Researcher: The target is a DUF7674 domain-containing protein from Weeksellaceae, possibly just one domain of it.

Target sequence: MNYLQAVQEITEVVPDFENEVKNITIQNSYSIIRTFTDRIKNMIRQNDRNLLFRSLQKMDKIYTDGDPVLKNAIENTFICSLDNCTVFCSKEYRKMIFSHISDNLRNTYSRQIYSHGI

Starting minibinder, 69 residues: DEEERREIKRRLLRALRSMKRAAKKKGNNELVKIIDKALKKVEKGDSGDFYKLEKILDALLEALLEESN

Predicted complex (target, then binder):
Amino acid sequence: MNYLQAVQEITEVVPDFENEVKNITIQNSYSIIRTFTDRIKNMIRQNDRNLLFRSLQKMDKIYTDGDPVLKNAIENTFICSLDNCTVFCSKEYRKMIFSHISDNLRNTYSRQIYSHGI
Amino acid sequence: DEEERREIKRRLLRALRSMKRAAKKKGNNELVKIIDKALKKVEKGDSGDFYKLEKILDALLEALLEESN
């Protein structure tokens, strides 16, 4: 899966996503994943749980099926952003969010925080 | 509630320290100074002050990720 195919996958969950990315000056794997990550951040903060969990499932599909550049983009933007996105969530809400993230993504997140490396 | 406040503080410190390490690695000393000011506010502040930091955290993360592009 390249970043253009990822835009189609994301648009199935976020219908206006394809139109939003057309307005991005530089379109690549990083810019589309950053845009999707920002949408997920807003879903978390607005408590839009149905859309949030569908979006987390889509992020996992893109991570699993994505080419190396897409995988790196998810690791370096989405995974890096999870603490920022969930800082103010209740303990129960944060736990529920993380339970809807796949084992692969959750393991990547754990490696980043335990390694103290970036 | 006191437990929740301590957890939010812990998460803020973790996020800011992670961003500080990344900023140092990229040589962005100005961003390091800004992150250090935020760290000091988190160490001293209560939970009310933490919620004011949300937009600042977003701006700091955006600035850090821009250097990765």

Where does the binder sit?

Modeller: On a mostly helical surface, where the target's C80, N84, V87 and F88 offer packing among the charged R34, K41, R45 and D83. All structures and binding effects here are computed, not measured.

Researcher: The starting design is the current lead. Its D58, in helix 3, forms salt bridges with target K41 and R45. Would it bind better or worse after D58W?

Modeller: Worse, by prediction, with no reliable pose. A bulky, neutral ring probably cannot replace an acid between two positive charges.

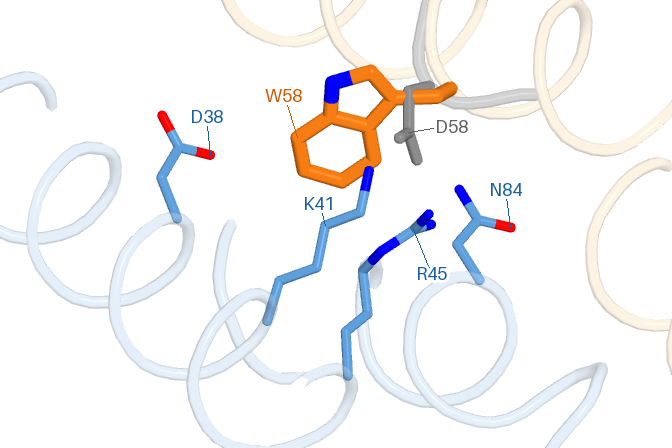
D58W near target K41 and R45, with the old side chain gray, the new one orange and target residues blue. These views use one predicted model apiece and draw its polar contacts as dashes; the text goes by what most predictions agree on, which may be fewer bonds.

Researcher: L61, in helix 3, rests against target S81 and N84. Is L61I beneficial, detrimental or neutral?

Modeller: Detrimental, as modelled, and the binder's placement becomes uncertain. Isoleucine branches near the backbone, which may fit poorly here.

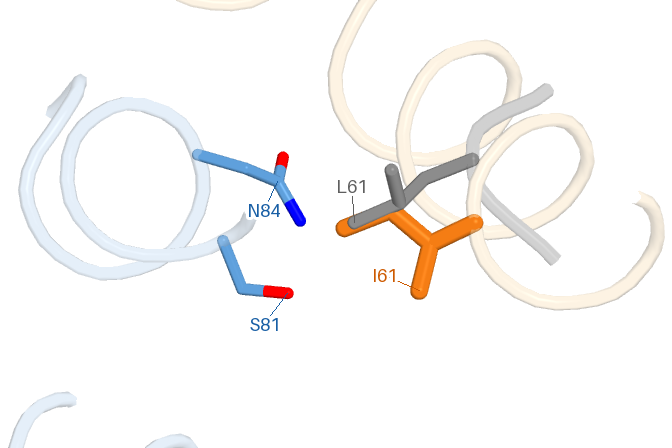
L61I with target S81 and N84.

Researcher: A22, in helix 1, has no lasting target contact. Does A22V tend to improve or spoil binding?

Modeller: It seems to do neither in the predictions. Valine also stays off the target, which may explain that, despite small contact shifts elsewhere.

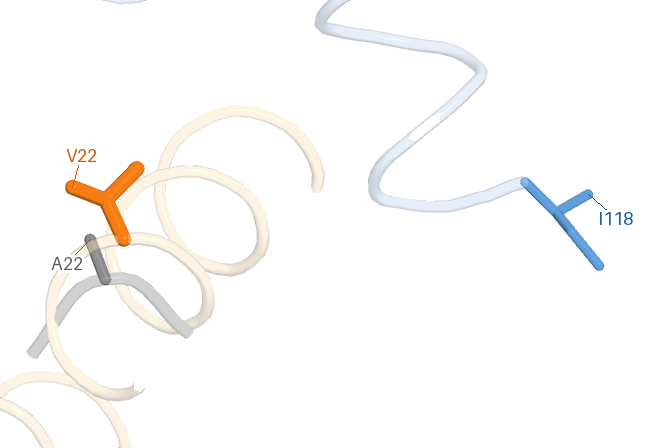
A22V with target I118.

Researcher: R21, in helix 1, grazes target H116 and I118, while the backbone of L57, in helix 3, hydrogen-bonds to target N84. Better or worse after R21V with L57K?

Modeller: Predicted worse, without a dependable pose. Lysine may be unwelcome near the target's nonpolar V87 and F88, but this trial cannot separate the replacements.

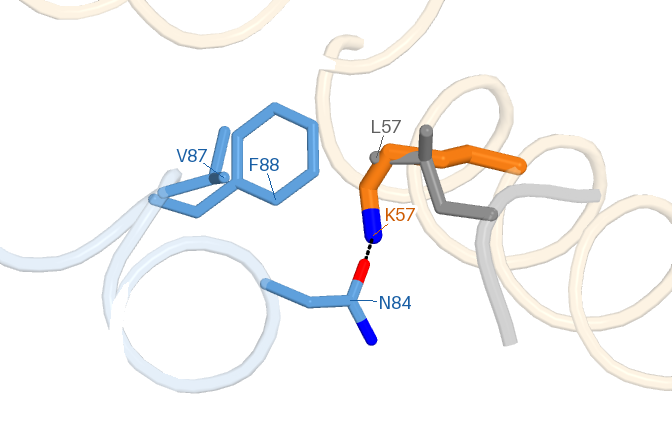
L57K with target N84, V87 and F88.

Researcher: E3, in helix 1, pairs with target K91. Which label fits E3Q?

Modeller: Neutral, as computed. The salt bridge disappears, suggesting that it contributes little.

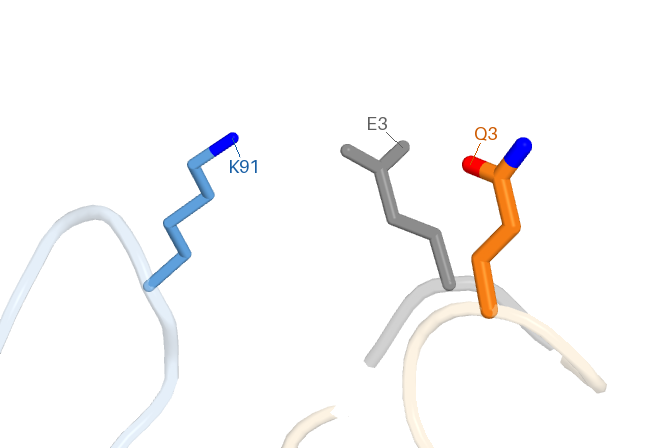
E3Q with target K91.

Researcher: Does R21S alone, changing that light contact with target H116 and I118, improve or spoil binding?

Modeller: Neither is expected. Serine makes no stable contact, so the arginine looks dispensable. That points suspicion at L57K in the earlier pair, though serine is not valine.

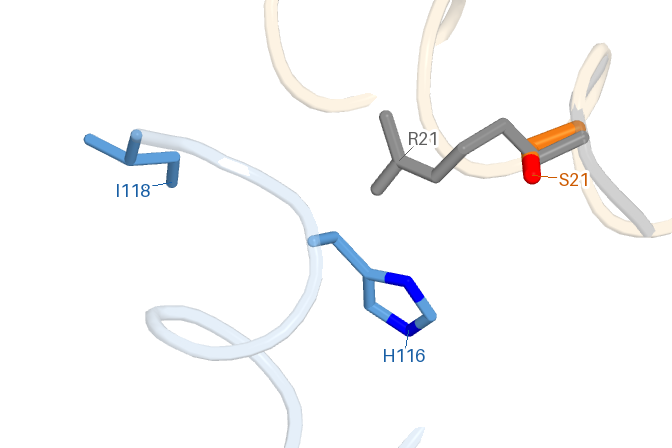
R21S with target H116 and I118.

Researcher: S18, in helix 1, has no regular partner, and L61 lies against target S81 and N84. Better or worse after S18F with L61M?

Modeller: Better, by prediction, so this becomes the current lead. F18 settles against target C80, while M61 only brushes C80, S81 and N84. Binder D58 gains a hydrogen bond to target N84, and binder L65 reaches target R34 and T77. Added nonpolar contact may help, but neither replacement can claim the credit alone.

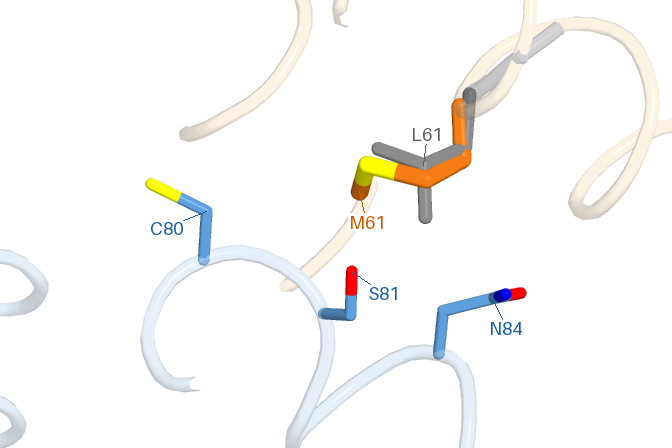
L61M with target C80, S81 and N84.

Researcher: In helix 3, E54 lies against target R45 and F88, pairing with the arginine, and L57 skims target N84 and V87. How would you label E54N with L57F?

Modeller: Detrimental, in the predictions. N54 hydrogen-bonds to target K41, R45 and the N84 backbone and still meets F88, while F57 presses against target S81 and N84. Losing the salt bridge might matter, but the contacts do not readily explain the decline.

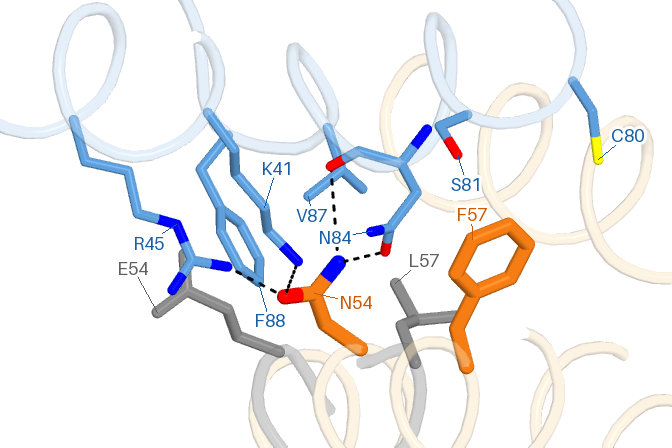
E54N and L57F with target K41, R45, S81, N84 and F88.

Researcher: R14, in helix 1, pairs with target D83, contacts Y109 and I113, and sits near the like-charged R94. Binder Y51, in helix 3, leans on target F88. Do R14H and Y51P together improve or spoil binding?

Modeller: Seemingly neither, as modelled, so the current lead stays. Neither new residue keeps a consistent contact. Relief of charge repulsion might offset the losses.

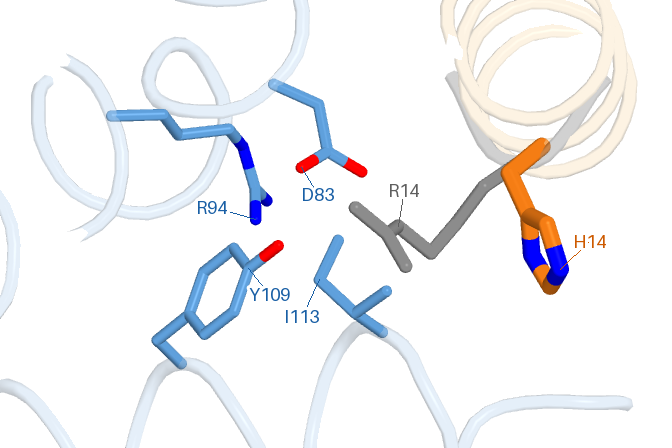
R14H with target D83, R94, Y109 and I113.

Researcher: Binder F18 covers target C80, and Y51 meets target F88. Better or worse after F18Q with Y51I?

Modeller: Worse, the predictions suggest. Q18 only grazes target C80, D83, Q112 and I113, and I51 has no lasting contact. Lost aromatic packing is a plausible cause, at either position or both.

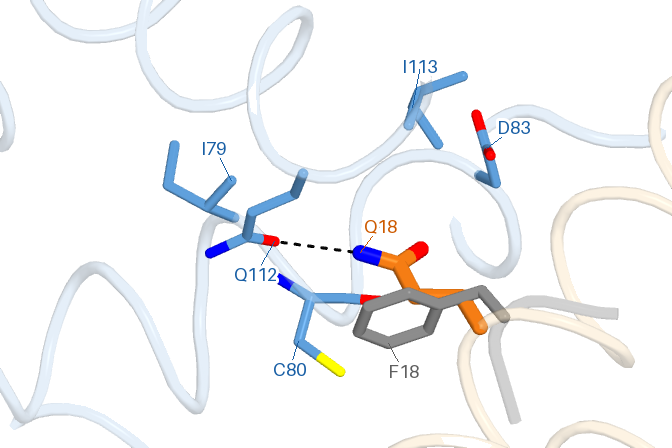
F18Q with target C80, D83, Q112 and I113.

Researcher: L12, in helix 1, sits against target V87. Choose a label for L12D.

Modeller: Strongly detrimental, by prediction, with no trustworthy pose. Burying a charge against that nonpolar surface is probably costly.

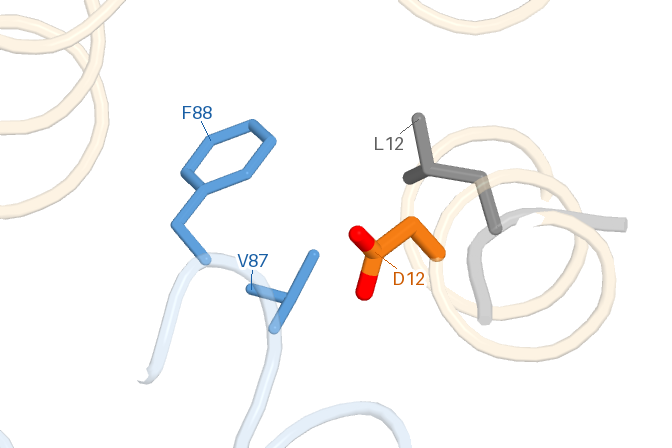
L12D with target V87 and F88.

Researcher: A15, in helix 1, just reaches target D83. Does A15V tend to improve or spoil binding?

Modeller: It tends to improve predicted binding, and joins the current lead. Valine nestles against target D83 and N84, probably filling space that alanine leaves empty.

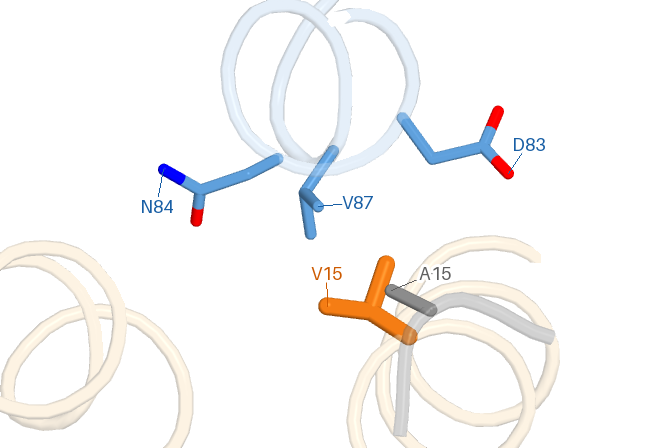
A15V with target D83, N84 and V87.

Researcher: Binder L12 contacts target V87, and E66, in helix 3, pairs with target R34. Better or worse after L12A with E66D?

Modeller: Better, as computed, and both are kept. A12 hardly reaches V87, and D66 retains the salt bridge. Binder F50 and L53 now meet target F88 in place of Y51, and binder L57 meets V87. A smaller residue 12 may permit this repacking, though its effect is not isolated.

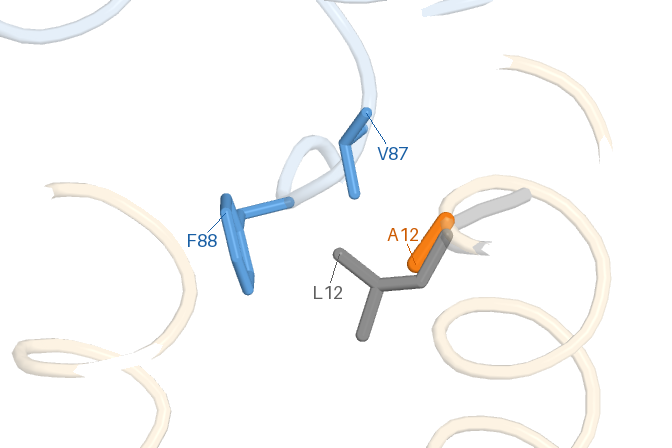
L12A with target V87 and F88.

Researcher: Binder R14 pairs with target D83, and V15 fits against target D83 and N84. Is R14H with V15A beneficial, detrimental or neutral?

Modeller: Detrimental, by a large predicted margin. H14 hydrogen-bonds to D83 and touches target I113, while A15 keeps only D83. Undoing the helpful valine probably contributes, and the lost salt bridge may too, although an earlier pair containing R14H is tolerated.

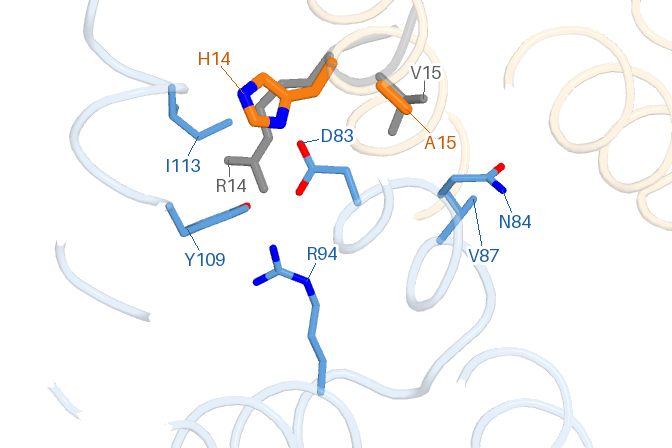
R14H and V15A with target D83, N84, R94 and I113.

Researcher: Binder E54 still touches target F88 and pairs with R45. Does E54W improve or spoil binding?

Modeller: It tends to spoil it, as modelled. Tryptophan contacts both residues but forms no salt bridge, and its rigid bulk may fit too poorly to compensate.

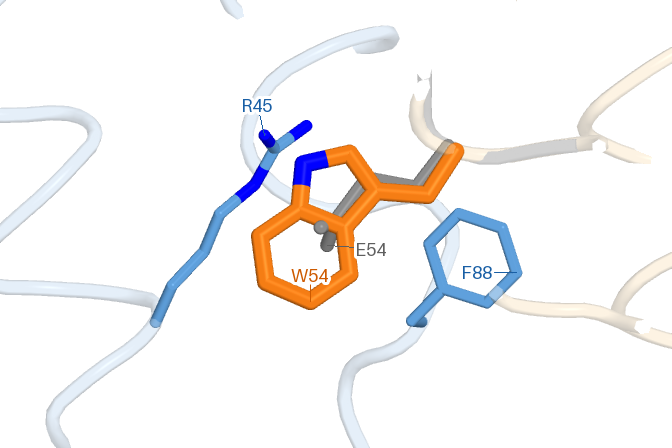
E54W with target R45 and F88.

Researcher: S47, in a binder loop, makes no sustained target contact. Better or worse after S47A?

Modeller: Neither; predicted binding is similar, and the current lead stands. Alanine is presumably too far from the target to matter.

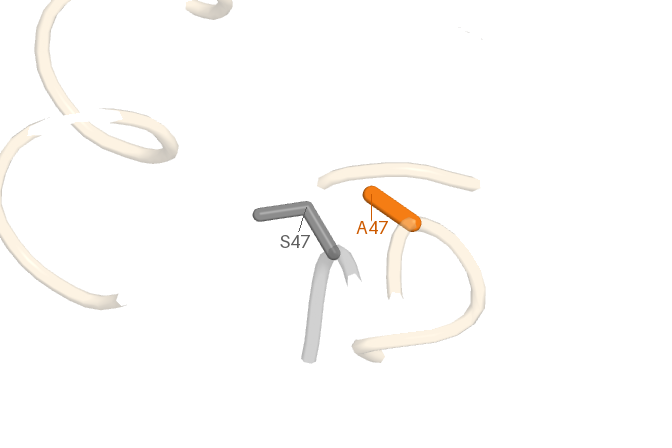
S47A, with no target residue near enough to draw.

Researcher: Binder E54 has its contacts with target R45 and F88, and S68, also in helix 3, brushes target Y30. Which label fits E54M with S68L?

Modeller: Beneficial, by prediction, and both enter the current lead. M54 lies against R45 and F88, and L68 lightly touches target N76 and C80. Binder L65 and N69 gain packing against target R34 and Y30, respectively. Flexible methionine may fit where tryptophan does not, but either replacement could supply the gain.

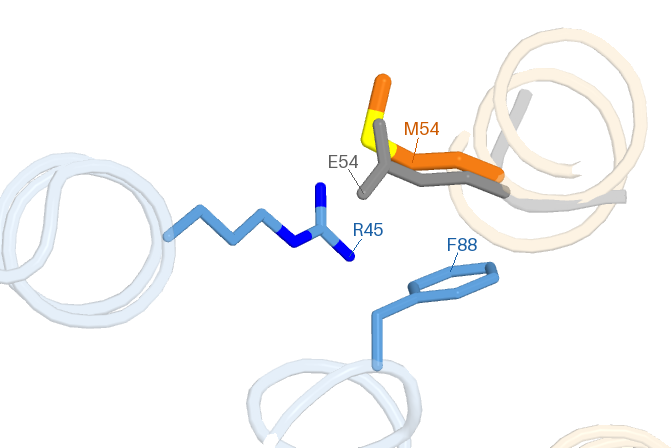
E54M with target R45 and F88.

Researcher: R11, in helix 1, hydrogen-bonds to the target backbone at T86, V87 and C89, and lies against V87 and R94. Does R11F improve or spoil binding?

Modeller: It is predicted to spoil it badly, leaving no convincing pose. Phenylalanine cannot donate those hydrogen bonds, which probably anchor the helix.

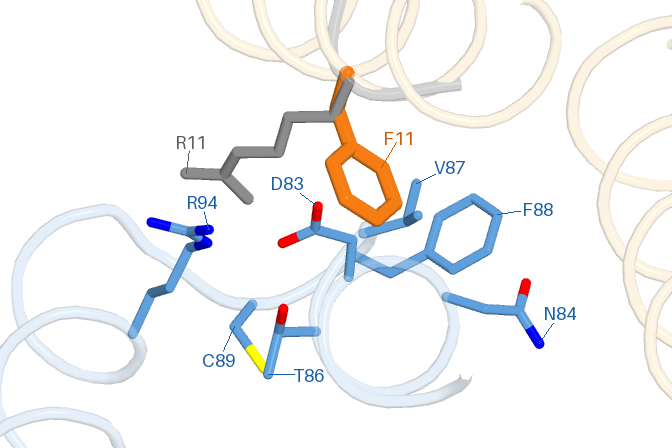
R11F, laid onto the earlier design's pose, with target T86, V87, C89 and R94.

Researcher: L53, in helix 3, rests on target F88. Better or worse after L53F?

Modeller: Worse, apparently, in the predictions. F53 still meets F88, so the contacts leave the reason unclear.

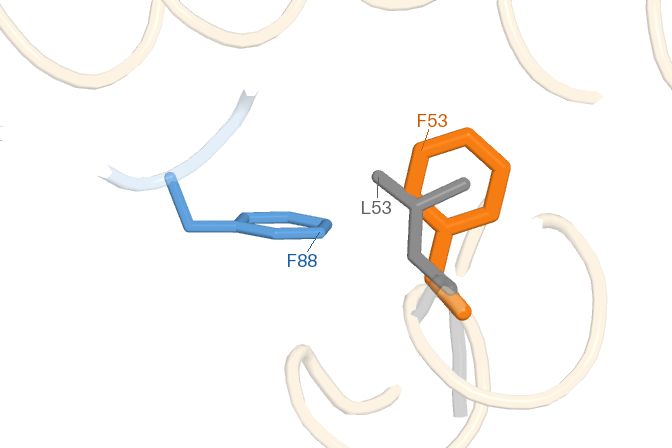
L53F with target F88.

Researcher: Which design comes out best overall?

Modeller: The one carrying L12A, A15V, S18F, E54M, L61M, E66D and S68L. It is predicted to bind far better than the start, with a confidently modelled interface.

Final sequence: DEEERREIKRRALRVLRFMKRAAKKKGNNELVKIIDKALKKVEKGDSGDFYKLMKILDALMEALLDELN

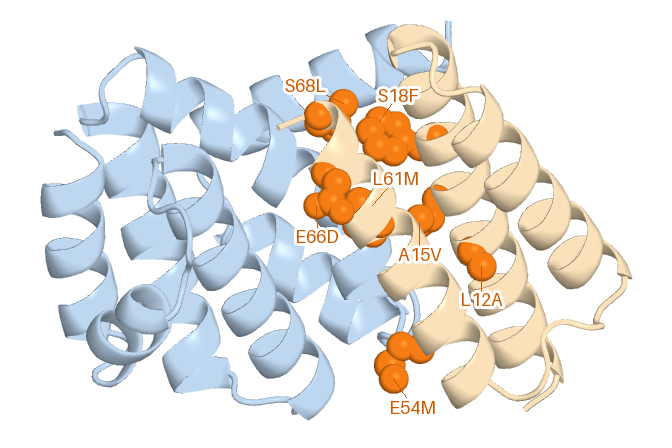
The final complex, with the target pale blue, the binder pale orange and side chains changed from the start as orange spheres.

Researcher: What does this target want from a binder?

Modeller: The predictions favor two polar anchors: arginine at binder position 11 for the target backbone at T86, V87 and C89, and aspartate at 58 for target K41 and R45.

Around them, they favor nonpolar side chains of fitting size. Valine at 15, against target D83 and N84, is the one gain shown in isolation. Binder I8, F50, L53, M54 and L57 surround target F88, binder F18 covers target C80, and binder M61 meets target S81 and N84. Alanine suffices at 12, and acids at 62 and 66 pair with target R34. Binder positions 3, 21, 22 and 47 seem to matter little.

They disfavor removing either anchor, putting an acid at 12 or isoleucine at 61, and introducing large rings at 53 or 54. Close fit appears to count for more than added bulk.